# Mutational analysis of a nanobody against a plant U-box protein

The target is a U-box domain-containing protein from Pentapetalae, possibly shown here as a single domain of the whole. Proteins of this family typically act as ubiquitin ligases.

Target sequence: MERNRENLAREGAVGGLIGYLSTAEIHKRSLAPMAMSAIENLLSVATAKDAIINHPSGVKAIVKMVFRVSDHQGSESAVNSLLLICSDSKSAREKAIVDGVLTQLLLLLQSQCNGRIKTKARMLLKLLRSMWNE

The binder is a nanobody, numbered sequentially along the chain shown rather than by an antibody scheme.

Starting design: QVQLQESGGGLVQAGGSLRLSCAASGTFRGFYVTGWYRQAPGKEREFVAAINNQGDTEYADSVKGRFTISRDNAKNTVYLQMNSLKPEDTAVYYCAVAYLDLESLKFRLYWGQGTQVTVSS

A model of the two together, with the target as the first chain:
Amino acid sequence: MERNRENLAREGAVGGLIGYLSTAEIHKRSLAPMAMSAIENLLSVATAKDAIINHPSGVKAIVKMVFRVSDHQGSESAVNSLLLICSDSKSAREKAIVDGVLTQLLLLLQSQCNGRIKTKARMLLKLLRSMWNE
Amino acid sequence: QVQLQESGGGLVQAGGSLRLSCAASGTFRGFYVTGWYRQAPGKEREFVAAINNQGDTEYADSVKGRFTISRDNAKNTVYLQMNSLKPEDTAVYYCAVAYLDLESLKFRLYWGQGTQVTVSS
């Protein structure tokens, strides 16, 4: 009973956070980096990871946060989140490619973000390579 | 080796328009993104707009609705149409290509020399 309520609460939080990140003017929203960090933290829980992957807009919302003009904290959380979900899910890898993650990663790599973020971006590119070599 | 050549900069009054061109001297066989960046005196270089080799576009919020990026594959050229120009748009505009070799995953970045855009009030 308590475990089922916690799982349902986490699924509700995922839906709310994805909805927030999917707004048309997300780059103007000051809480966007914190919302992306909250998504990243929830990915340590298998049911939340599945809820994000299966949400119609979940992967897309994360992909759109990869290249942020004014906010590299959100970019790092988005790349970390994609590393987590794409490592275990071919469906997430496919969705990420369809949603434009390669463009986002190339823009991030040529930005002024720090070297740690660029290293993670390259790790994600290596992980996604399986999708275009099959 | 690819070289990028920008053109179309100049002096224009506020509210006016300019079209920048970025011509590449070679071809890219992988996934690539052509972008425009700008740098005003004393400021960091900032992203303006980008278009990938499939035609998908991205824009900075400050230029959305005023600037349009497009490509002409036959001419191997990317354009930035800049409308409703403001004094705040004054900067050197740089073309860049980010290229990813899909087999080796080697990332390469090519920059143009820049073209000055000056918007007078």

No binding experiment stands behind this section: structures and effects on binding alike are computed.

In the starting model, the nanobody sits on a largely helical surface. Its CDR1 residues F31 and V33 lie against target residues L102, T103, L106 and L107. From CDR2, E58 forms a salt bridge with K64 and a hydrogen bond to Q104, while N52 hydrogen-bonds to T103. The long CDR3 covers L106, L109, L125 and W132, and the backbones of L102 and E103 bond to W132 and R129. Framework residue F47 reaches the target loop at F67 and V69, and Y37 meets Q110. Each mutant below is built on the current lead, which at the outset is this design.

## 1. F31->I

F31, in CDR1, rests its aromatic ring against target residues L102, T103 and L106. The mutation replaces it with a smaller, branched aliphatic side chain.

The F31->I mutant, set against the current lead, is predicted to be a far weaker binder of the target. The lead is unchanged. I31 still touches L102 and L106 but no longer T103, and CDR3 loses the backbone bond from E103 to R129. Isoleucine is hydrophobic too, so the likely shortfall is the breadth of the lost ring.

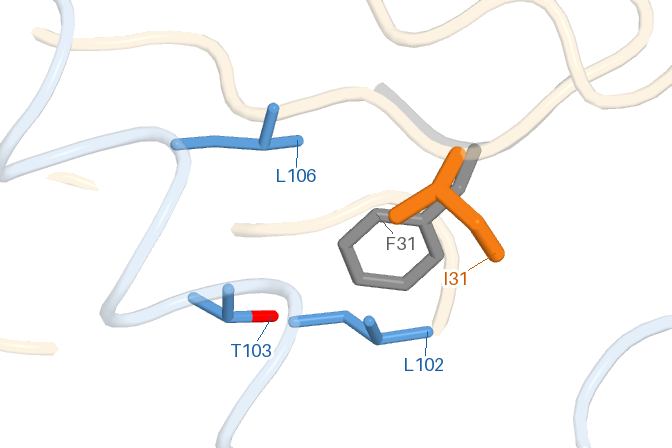
F31->I in close-up, with the old side chain in gray, the new one in orange and target residues L102, T103 and L106 in blue. In every panel, a dashed line is a polar contact in that particular model; the text counts only contacts that most of the models share.

## 2. L100->Y

L100, in CDR3, lies against target residues L106 and L125. Tyrosine brings an aromatic ring and a hydroxyl to the same position.

The binder is changed by L100->Y, and what follows for predicted binding is no clear net effect; the current lead is retained. Y100 keeps L125 and exchanges L106 for W132, which F31 now reaches as well. The backbone bonds from L102 to W132 and from E103 to R129 disappear. The new aromatic contact plausibly offsets these losses.

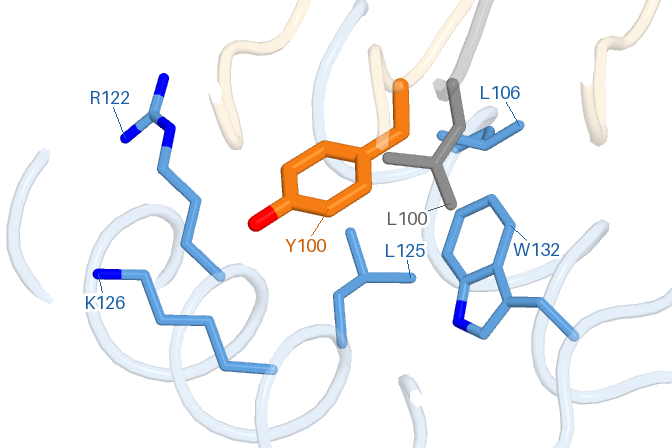
L100->Y in close-up, with target residues L106, R122, L125, K126 and W132.

## 3. L100->I

The same position, with its leucine contacts to target L106 and L125, now receives isoleucine. The mutation preserves size and hydrophobicity and changes only where the side chain branches.

Under L100->I, predicted binding to the target is worse, and the mutation is not kept. I100 touches L125 and W132, as tyrosine does, and the same two CDR3 backbone bonds are lost. The contacts alone therefore do not explain why isoleucine fares worse than tyrosine; its smaller, non-aromatic surface may compensate less well.

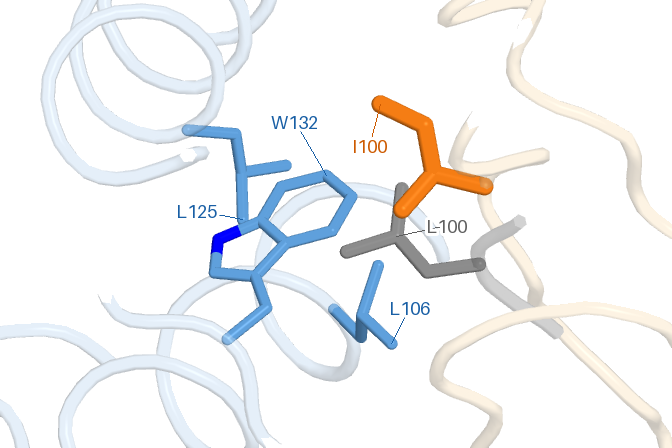
L100->I in close-up, with target residues L106, L125 and W132.

## 4. E58->D

E58, in CDR2, pairs with target K64 through a salt bridge, hydrogen-bonds to Q104 and rests against L107. Aspartate carries the same negative charge on a shorter side chain.

The likely effect of E58->D is that predicted binding gets much weaker, so the current lead stands. The model gives no reliable placement for the mutant, and its contacts cannot be read. Since the charge is preserved, the lost reach is the probable cause.

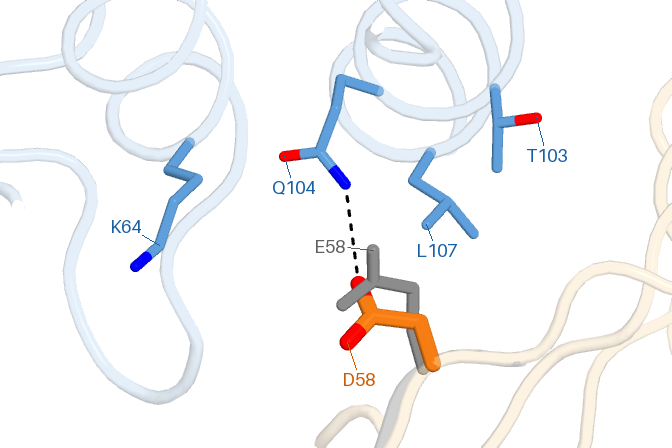
E58->D in close-up, with target residues K64, T103, Q104 and L107.

## 5. V33->A

V33, in CDR1, nestles against target residues T103, L106 and L107. Alanine keeps the nonpolar character but removes most of the side chain.

With V33->A, the binder is predicted to rank far below the current lead, which remains in place. The mutant has no dependable modelled pose. Alanine probably leaves too little hydrophobic surface to fill the space beside the two leucines.

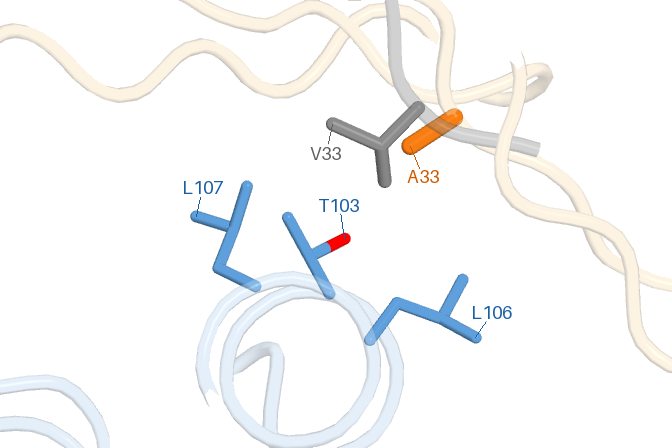
V33->A in close-up, with target residues T103, L106 and L107.

## 6. A98->H

A98, in CDR3, makes only marginal contact with target residues L106 and Q110. Histidine is much larger and can form hydrogen bonds.

The A98->H mutant is one to drop: it is predicted to bind the target worse than the current lead. H98 does gain a hydrogen bond to Q110 and fuller contact with L106. Elsewhere, however, L100 moves off L106 and onto W132, and the backbone bonds from L102 and E103 vanish. The added bulk probably disturbs the loop by more than the new bond repays.

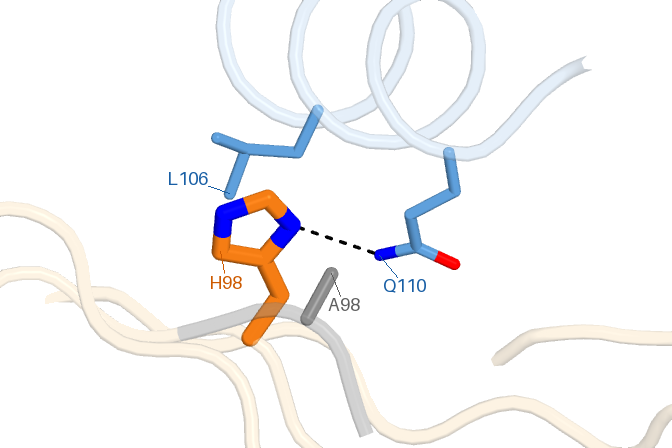
A98->H in close-up, with target residues L106 and Q110.

## 7. V33->F

V33 is revisited, again starting from its contacts with target T103, L106 and L107. This time the mutation enlarges the side chain to an aromatic ring.

The V33->F mutant, set against the current lead, is predicted to be a far weaker binder of the target, and the lead does not change. No trustworthy pose emerges. Phenylalanine is amply hydrophobic, so the likely problem is size: the space that alanine underfills appears too tight for a ring.

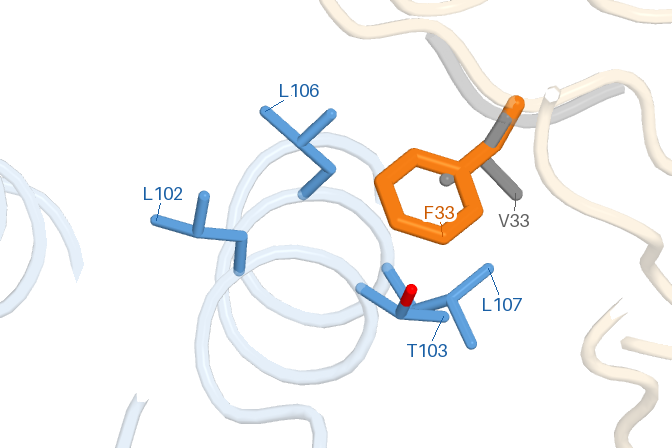
V33->F in close-up, laid onto the earlier design's pose, with target residues L102, T103, L106 and L107.

## 8. F107->W

F107, in CDR3, contacts target residues L106 and L109. Tryptophan remains aromatic but is larger.

The binder is changed by F107->W, and what follows for predicted binding is a large impairment. The current lead carries on without it. The model does not settle on a pose, so there are no new contacts to interpret. The extra bulk is the simplest explanation, since the aromatic character is retained.

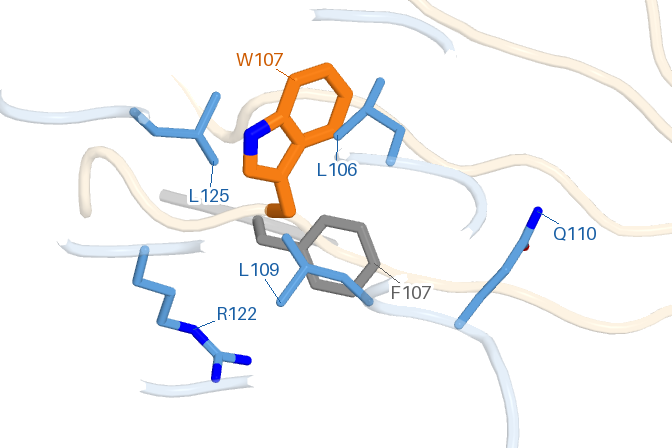
F107->W in close-up, laid onto the earlier design's pose, with target residues L106, L109, Q110, R122 and L125.

## 9. E58->G

E58, with its salt bridge to target K64, hydrogen bond to Q104 and contact with L107, is now replaced by glycine. The mutation removes the side chain altogether.

Under E58->G, predicted binding to the target is far worse, and the current lead is kept. As with aspartate, the model finds no dependable pose. Glycine offers neither charge nor reach, which fits the view that this position needs both.

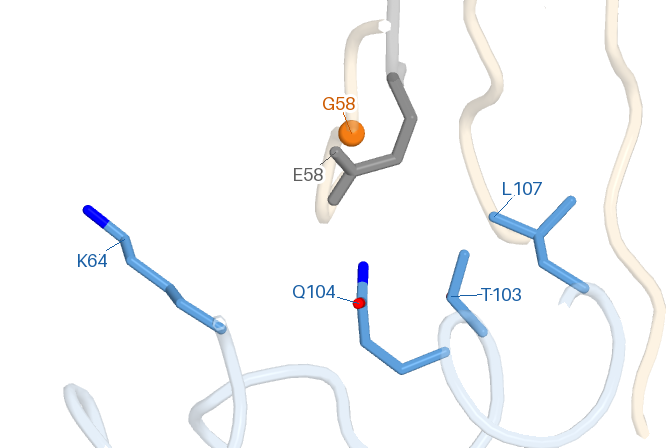
E58->G in close-up, with target residues K64, T103, Q104 and L107.

## 10. L100->R

L100, beside target residues L106 and L125, is changed to arginine. The mutation puts a long, positively charged side chain where a greasy one sat.

The likely effect of L100->R is that predicted binding gets much weaker, and the mutation is set aside. The mutant lacks a reliable pose. A positive charge is poorly suited to a leucine-lined surface, and the basic residues K126 and R129 are part of the same target site.

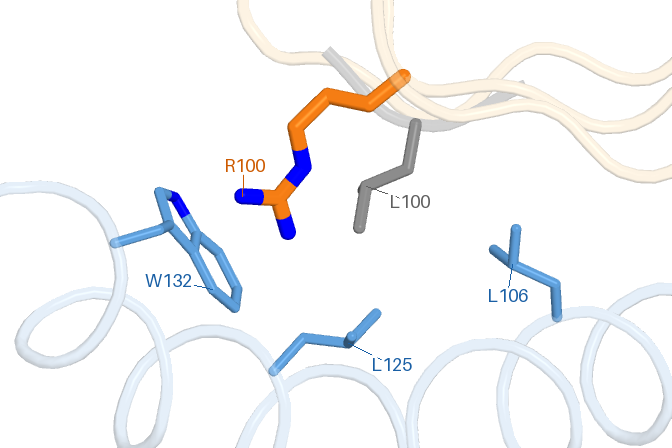
L100->R in close-up, laid onto the earlier design's pose, with target residues L106, L125 and W132.

## 11. L102->M

L102, in CDR3, meets target W132 twice: its side chain lies against the residue and its backbone hydrogen-bonds to it. Methionine is also hydrophobic, but unbranched and more flexible.

With L102->M, the binder is predicted to rank alongside the current lead, which is left as it was. M102 keeps its side-chain contact with W132 but loses the backbone bond, while L100 gains contact with W132. The preserved hydrophobic contact probably accounts for the near-equivalence.

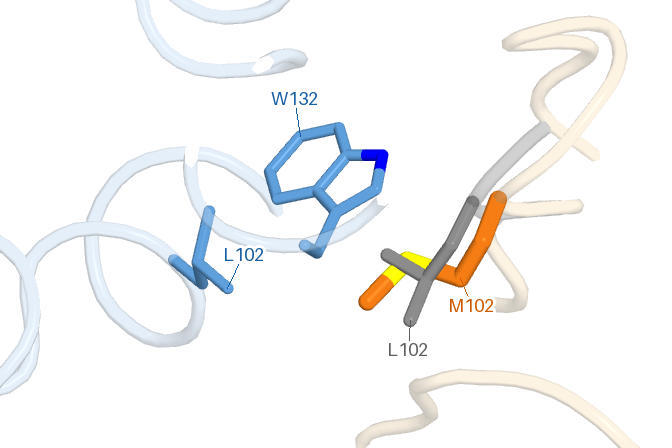
L102->M in close-up, with target residues L102 and W132.

## 12. L105->Y

L105, in CDR3, spans target residues K126, R129 and W132. Tyrosine adds a ring and a hydroxyl.

The L105->Y mutant is another to drop, being predicted to bind the target worse. Y105 gains a hydrogen bond to R129 and still touches W132, but it gives up K126. L100 shifts from L106 to W132, and the backbone bonds from L102 and E103 are lost. The bulkier side chain probably displaces the loop, at a cost the new bond does not cover.

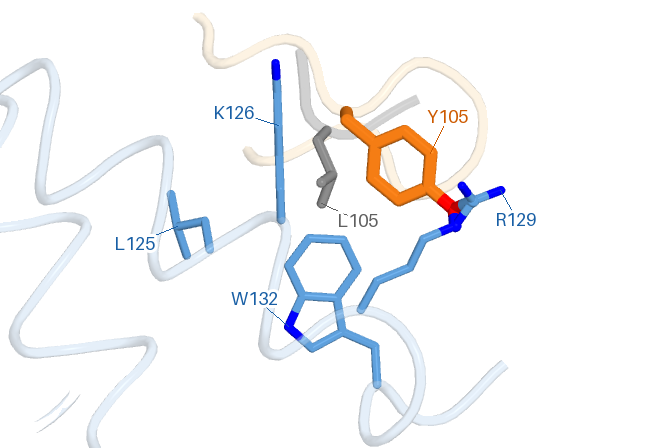
L105->Y in close-up, with target residues L125, K126, R129 and W132.

## 13. S104->T

S104 lies in CDR3 between E103 and L105, but makes no steady contact with the target itself. The mutation to threonine adds one methyl group and keeps the hydroxyl.

The S104->T mutant, set against the current lead, is predicted to be a stronger binder of the target, and it becomes the new lead. T104 has no steady target contact either, so the contacts do not explain the gain. An indirect effect on the loop is possible but not shown.

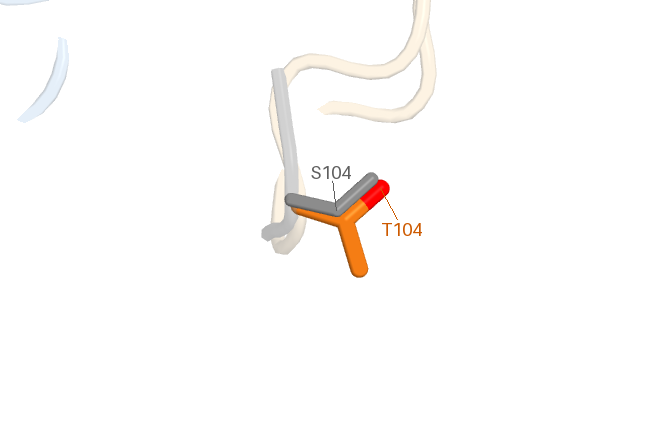
S104->T in close-up, with no target residue near enough to be drawn.

## 14. V33->T

V33, still in contact with target T103, L106 and L107, is now changed in the lead that carries T104. Threonine is close to valine in size but bears a polar hydroxyl.

The binder is changed by V33->T, and what follows for predicted binding is a large impairment; the lead with T104 is retained. T33 touches only T103 and loses both leucines. With size nearly constant, the added polarity is the likely fault.

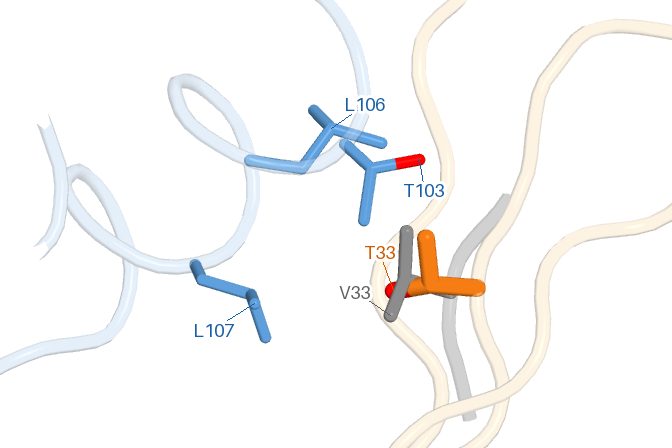
V33->T in close-up, with target residues T103, L106 and L107.

## 15. F107->V

F107, which contacts target L106 and L109, is changed to valine in the lead that carries T104. The mutation exchanges a ring for a compact aliphatic side chain.

Under F107->V, predicted binding to the target is better, and the mutant becomes the current lead. V107 still reaches L106 and L109. Y37 loses its contacts with Q110, but the backbones of V97 and Y110 now hydrogen-bond to that residue, and the model gains an E58 salt bridge with K64. The smaller side chain may let CDR3 settle more closely, in keeping with the poor result for the larger tryptophan.

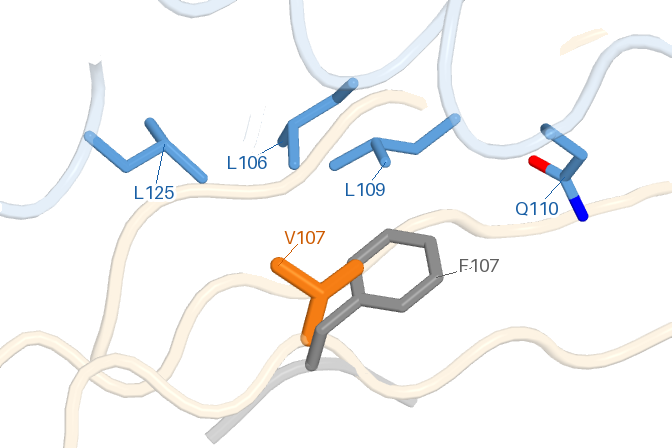
F107->V in close-up, with target residues L106, L109, Q110 and L125.

## The final design

The overall best design carries S104->T/F107->V and is predicted to bind far better than the starting design.

Final design: QVQLQESGGGLVQAGGSLRLSCAASGTFRGFYVTGWYRQAPGKEREFVAAINNQGDTEYADSVKGRFTISRDNAKNTVYLQMNSLKPEDTAVYYCAVAYLDLETLKVRLYWGQGTQVTVSS

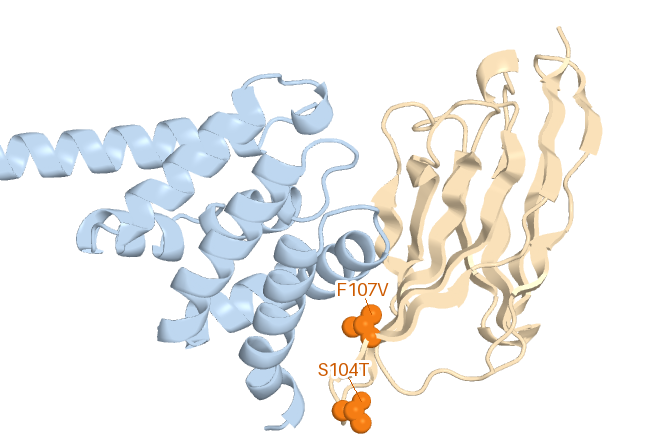
The whole final complex, with the target in pale blue, the binder in pale orange and the side chains that differ from the starting design as orange spheres.

## What this target wants from a binder

The predictions favor a hydrophobic core on the target helix bearing L102, T103, L106, L107 and L109. At position 31 they prefer an aromatic ring to isoleucine. Position 33 appears narrowly tuned to valine: alanine is too small, phenylalanine too large and threonine too polar. Position 107 also favors a compact hydrophobe, with valine ahead of phenylalanine and tryptophan far behind, although valine was modelled only alongside T104.

Around L125 and W132, the predictions call for hydrophobic CDR3 side chains. Position 100 tolerates leucine or tyrosine, is less suited to isoleucine and strongly disfavors arginine. Position 102 accepts leucine or methionine, and position 105 prefers leucine to tyrosine. Position 98 is better left small.

At the edge of the site, position 58 wants glutamate, whose charge and length together suit K64 and Q104. Threonine at position 104 is favored for reasons the contacts leave open. F47, N52 and E103 also contribute modelled contacts, but no substitution there was examined.

What to avoid, on these predictions, is bulk or polarity forced into the tight hydrophobic positions. A new hydrogen bond, as with H98 or Y105, is a poor bargain when the rest of CDR3 loses its hold.